The target is a recombinase zinc beta ribbon domain-containing protein from Bacillus.

Target sequence: MAVFTGKMICSHCEKLYKRKNERGIFKWVCQGYDNYSSCKRIIVDENRMVEFISRRLKIEERSEENIYNLIMHKVDRIQVSDKNDFIVHMVNQEPMYMKEGQIQY

Starting antibody Fv, numbered sequentially along each chain: VH: EVKLVESGGGLVKPGGSLKLSCAASGFTFSRYTMSWVRQSPEKRLEWVAEVSFISGAKYYPDTVTGRFTISRDNAKNILYLEMSSLRSEDTAMYYCTRLSDSEDVFGHFEYWGQGTLVTVSA VL: DILLTQSPASLSASVGETVTITCRASENISDFLAWYQQKQGKSPQLLVYNADKLAEGVPSRFSGSGSDTQFSLKINTLQPEDFGTYYCQHYHSSRYTFGGGTKLEIK

All structures and binding outcomes here are computational predictions, not measurements.

The first candidate, heavy S102Q, is computed to be neutral, so the starting design remains the reference. Serine and glutamine alike only graze target R55, which suggests that this CDR-H3 side chain contributes little.

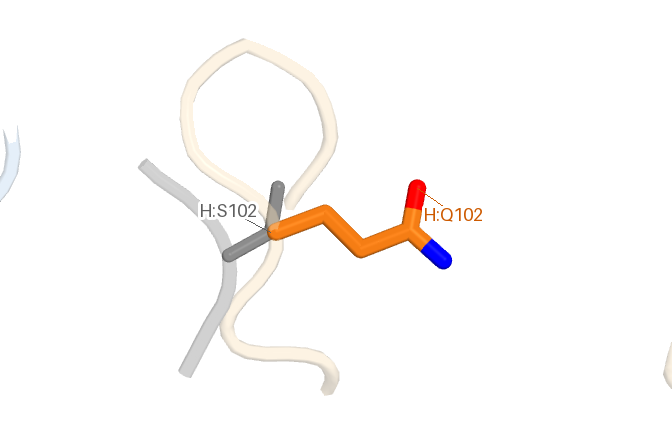
Heavy S102Q, with no target residue near enough to draw; close-ups show old side chains in gray, new ones in orange and target residues in blue. Each close-up shows one of several predicted models, with close polar atoms joined by dashes; the text goes by what most predictions agree on, which may be fewer bonds.

Heavy D104N/V105P is computed to be strongly unfavorable, with no reliable binding pose. In the reference, heavy D104 forms a salt bridge with target R56, while heavy V105 makes no lasting contact. Asparagine removes a charge and proline constrains the loop, and either could be responsible.

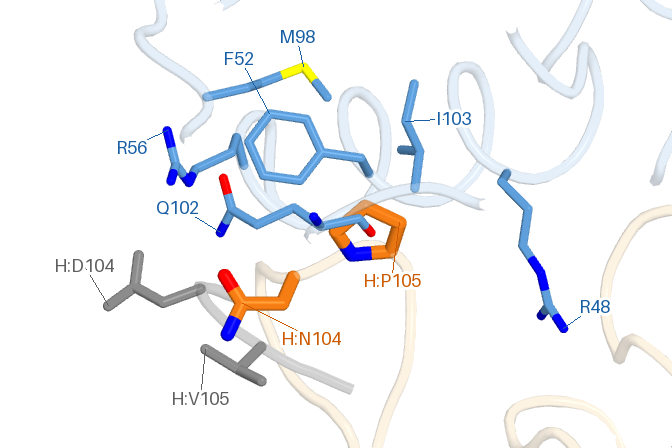
Heavy D104N/V105P overlaid on the reference pose, with target F52, R56 and Q102.

Heavy V105P/F106L leaves the prediction essentially unchanged and is not kept. The proline rests against target Q102, and the leucine, like the phenylalanine before it, only skims the target. Since proline is tolerated here, D104N is the likelier cause of the previous loss.

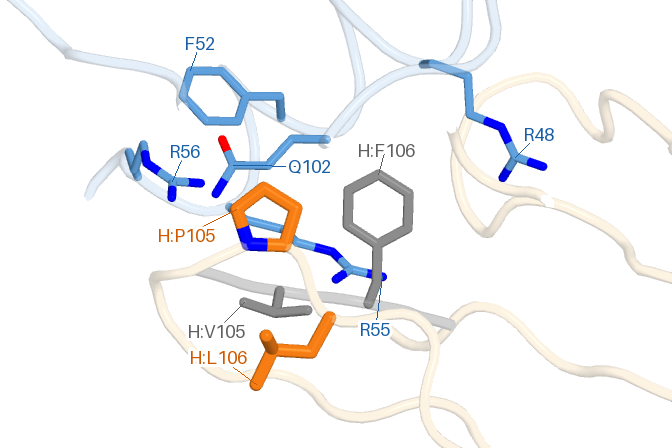
Heavy V105P/F106L with target R55, R56 and Q102.

Combining heavy S52D/I54S with light S93D is computed to be highly unfavorable, and the complex becomes uncertain. In the reference, heavy S52 hydrogen-bonds to target E51, heavy I54 lies against target E51 and I67, and light S93 makes a backbone hydrogen bond with target G101. The candidate puts an acid beside an acid and removes a hydrophobic side chain, but the three effects cannot be separated.

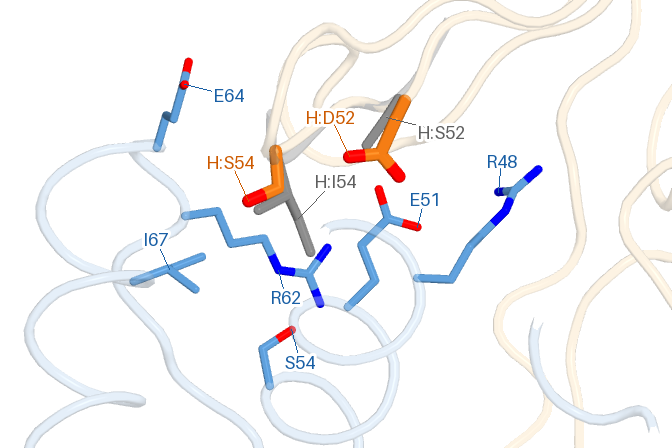
Heavy S52D/I54S overlaid on the reference pose, with target E51, E64 and I67.

Light S30Y makes no appreciable difference to the prediction. The CDR-L1 serine barely reaches target K99, whereas tyrosine lies against target E100 and hydrogen-bonds to it. The added contact brings no net gain, and serine stays.

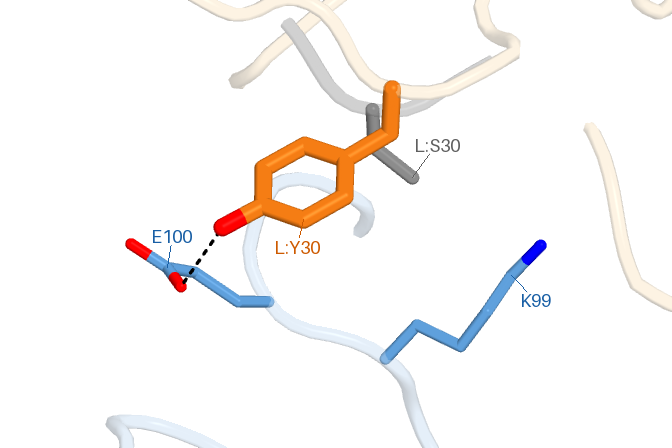
Light S30Y with target K99 and E100.

For heavy Y59D, the computed effect is sharply unfavorable, leaving no dependable pose. This CDR-H2 tyrosine covers target I25, D45 and R48 and hydrogen-bonds to D45. Aspartate gives up the broad ring and brings a negative charge toward target D45, both plausible reasons for the loss.

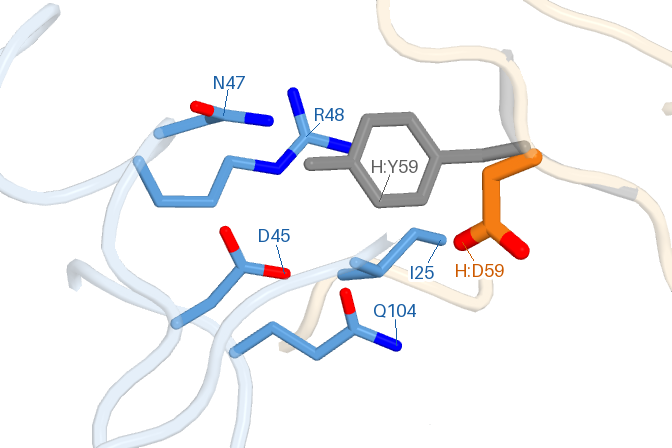
Heavy Y59D overlaid on the reference pose, with target I25, D45 and R48.

Light S94H is also computed to be very unfavorable. The CDR-L3 serine sits against target R48 and hydrogen-bonds to it. With histidine the binder cannot be placed with confidence, perhaps because the ring needs more room than the site offers.

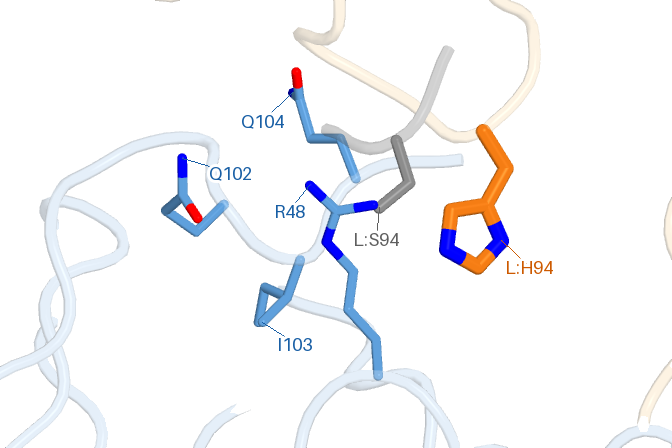
Light S94H with target R48, Q102 and Q104.

Heavy S55R/F106L comes out computationally neutral and is set aside. The CDR-H2 serine touches target N47 and Y68, while arginine forms a salt bridge with target E64 and a hydrogen bond with Y68. The leucine settles against target R55. The new contacts yield no net benefit, possibly because the arginine also approaches the positive target R19.

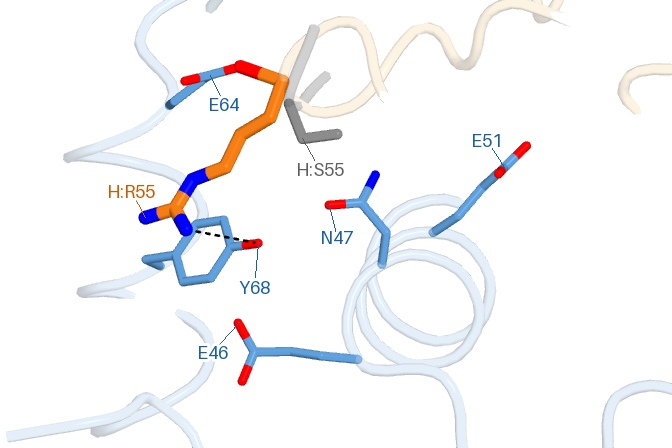
Heavy S55R with target E46, E64 and Y68.

On its own, heavy S52D is computed to be strongly unfavorable, and no clear pose emerges. A hydroxyl that bonds to target E51 becomes a carboxylate that probably repels it. This change alone could account for the earlier triple candidate, so the effects of its other two changes remain unknown.

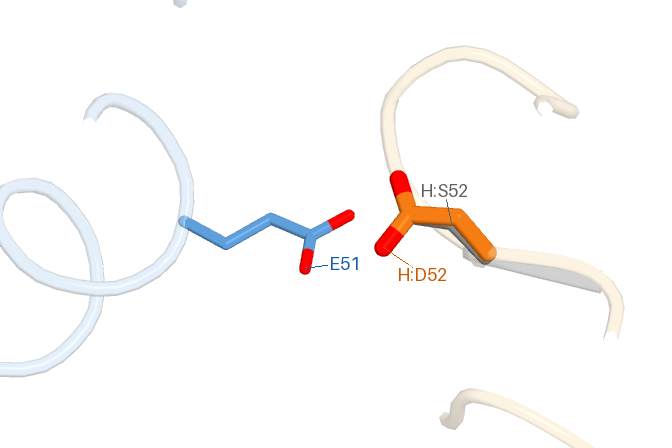
Heavy S52D overlaid on the reference pose, with target E51.

With light D31Y the prediction holds level, and the reference stands. The salt bridge to target K99 gives way to a glancing contact. Heavy D104 also trades its bridge to target R56 for a hydrogen bond to Q102. Neither bridge appears indispensable, so a lost R56 pairing may not fully explain the D104N/V105P result.

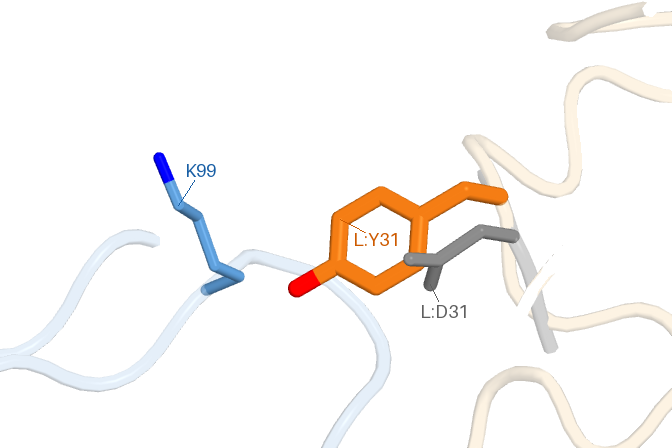
Light D31Y with target K99.

Heavy R31N/S100A is computed to be favorable and becomes the reference. At heavy position 31 in CDR-H1, asparagine keeps the arginine's contact with target R62, though not its backbone hydrogen bond. Alanine at heavy 100, like serine, only brushes target R55, and heavy Y59 gains a hydrogen bond to target N47. Removing a positive charge beside target R62 may help, but neither change is tested alone.

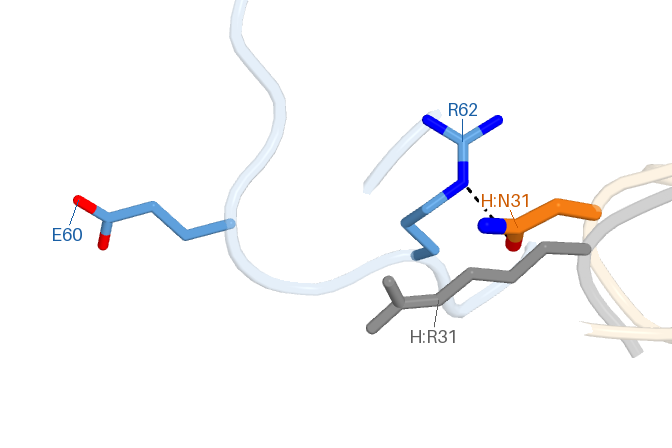
Heavy R31N with target E60 and R62.

Adding heavy T33N is computed to be favorable, and it is carried forward. Threonine hardly reaches target E51 in the reference, while the asparagine amide hydrogen-bonds to it. Light S94 meanwhile loses its hydrogen bond to target R48. A neutral donor suits the glutamate, although threonine makes such a bond in some neutral candidates, so better geometry may be part of the gain.

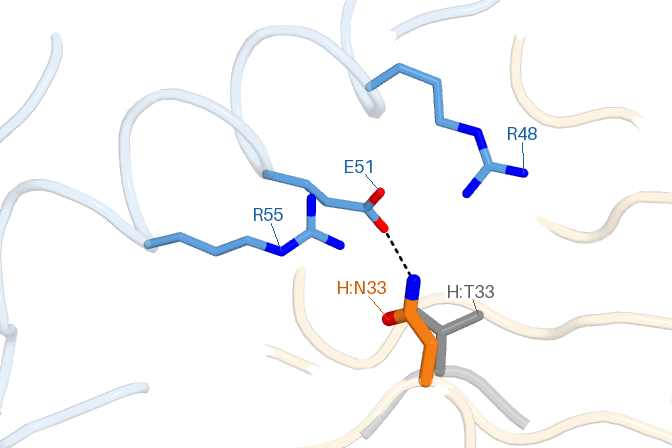
Heavy T33N with target R48, E51 and R55.

Heavy S55E is computed to be markedly unfavorable, with no trustworthy pose. The serine, which now hydrogen-bonds to target N47, is replaced by an acid near target E64. Charge repulsion is a likelier cause than size, since the larger arginine is tolerated here.

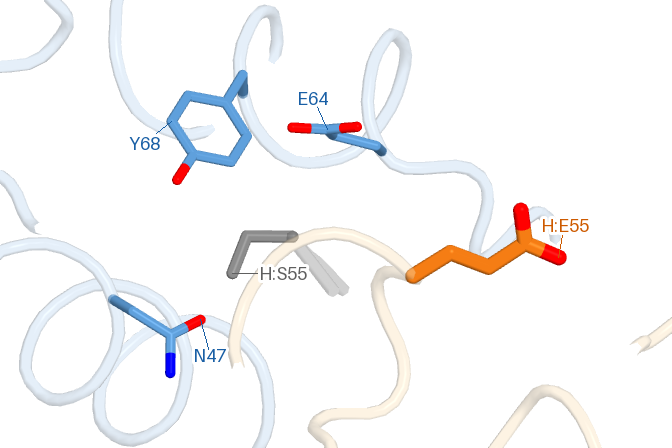
Heavy S55E overlaid on the reference pose, with target N47, E64 and Y68.

The combination heavy I54V/S55R/V105P is computed to be favorable and takes over as the reference. Valine keeps the isoleucine's contacts with target V50, E51 and Y68, gives up E64 and I67, and makes a backbone hydrogen bond to N47. Arginine, replacing the serine bonded to target N47, forms salt bridges with target E46 and E64 and a hydrogen bond with Y68, though it remains near R19. Proline just skims target Q102.

Both S55R and V105P appear earlier in neutral candidates. The smaller valine may let the arginine settle between the two acids, but the reference has also changed, and no single change can be credited.

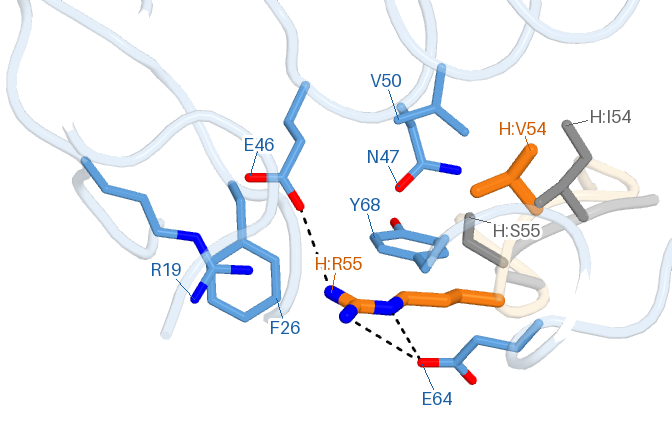
Heavy I54V/S55R with target E46, N47, V50, E64 and Y68.

Reversing the charge with heavy R55E is computed to be severely unfavorable, and the pose is no longer well defined. Glutamate would face target E46 and E64, the acids that arginine bridges. Together with S55E, this suggests that the site accepts neutral or positive side chains and rejects negative ones.

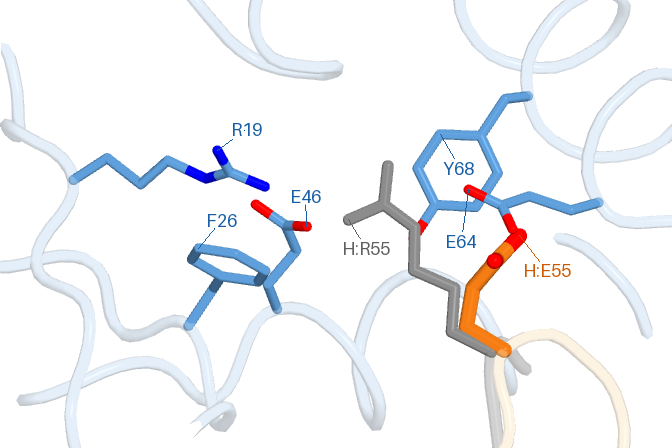
Heavy R55E overlaid on the reference pose, with target R19, E46 and E64.

Light Y91G is computed to be favorable and joins the reference. The CDR-L3 tyrosine makes a backbone hydrogen bond to target Q102, whereas glycine has no steady contact. Elsewhere, heavy R55 meets target F26, heavy D104 pairs with target K99 and light I2 reaches target Y105, while heavy S52 and V54 lose hydrogen bonds to target N47. Removing the ring may let the loops resettle, but the contacts offer no direct explanation.

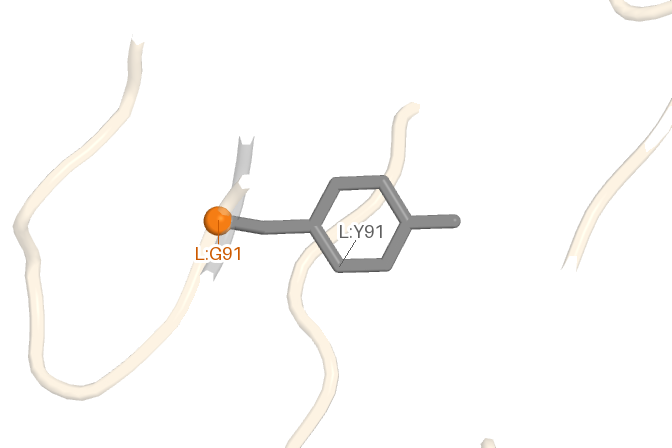
Light Y91G, with no target residue near enough to draw.

Heavy A57I/Y59W together with light Y96V is computed to be strongly unfavorable, giving no credible pose. In the reference, heavy A57 rests on target N47, heavy Y59 bonds to target D45 and lies against R48, and light Y96 grazes target R48. The larger heavy-chain residues may crowd this patch, and tryptophan lacks the bonding hydroxyl, but the blame cannot be assigned to one change.

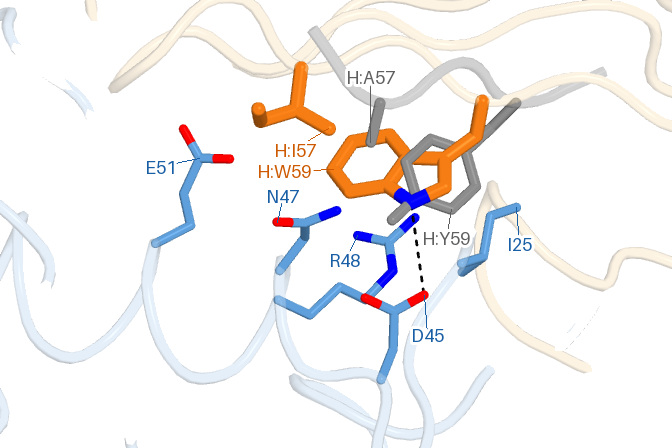
Heavy A57I/Y59W with target D45, N47 and R48.

The best design carries heavy R31N/T33N/I54V/S55R/S100A/V105P and light Y91G. It is computed to be far more favorable than the start, with a confidently predicted interface.

Final sequence: VH: EVKLVESGGGLVKPGGSLKLSCAASGFTFSNYNMSWVRQSPEKRLEWVAEVSFVRGAKYYPDTVTGRFTISRDNAKNILYLEMSSLRSEDTAMYYCTRLADSEDPFGHFEYWGQGTLVTVSA VL: DILLTQSPASLSASVGETVTITCRASENISDFLAWYQQKQGKSPQLLVYNADKLAEGVPSRFSGSGSDTQFSLKINTLQPEDFGTYYCQHGHSSRYTFGGGTKLEIK

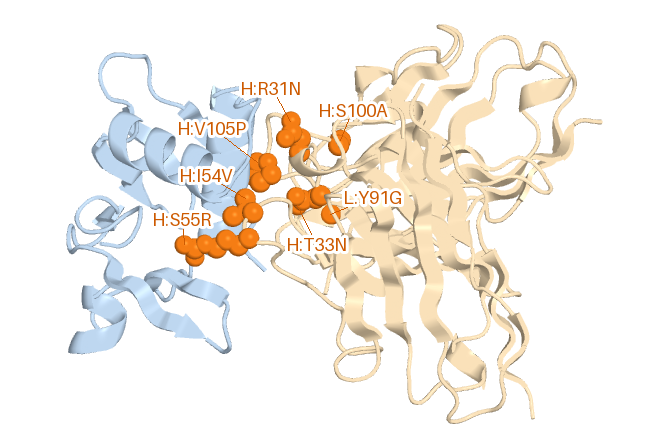
The final complex, with the target in pale blue, the binder in pale orange and side chains that differ from the start as orange spheres.

For this target, the predictions favor close complementarity to the helical face around N47, R48 and E51. Target E51 suits neutral hydrogen-bond donors, asparagine at heavy 33 and serine at heavy 52. Target D45 and R48 suit tyrosine at heavy 59, and R48 also takes a small serine at light 94 and a salt bridge from heavy E50. The acids at target 46 and 64 accommodate arginine at heavy 55, alongside a compact hydrophobic residue at heavy 54.

Charge preference reverses at target R55, R56 and R62, where the favored design places the acids heavy D101 and D104 and a neutral residue at heavy 31. The light chain covers the target's C-terminal stretch and does better in the predictions with glycine than tyrosine at light 91. The predictions disfavor acids at heavy 52, 55 and 59 and histidine at light 94, and they argue for caution in neutralizing heavy 104 or enlarging heavy 57 and 59 together.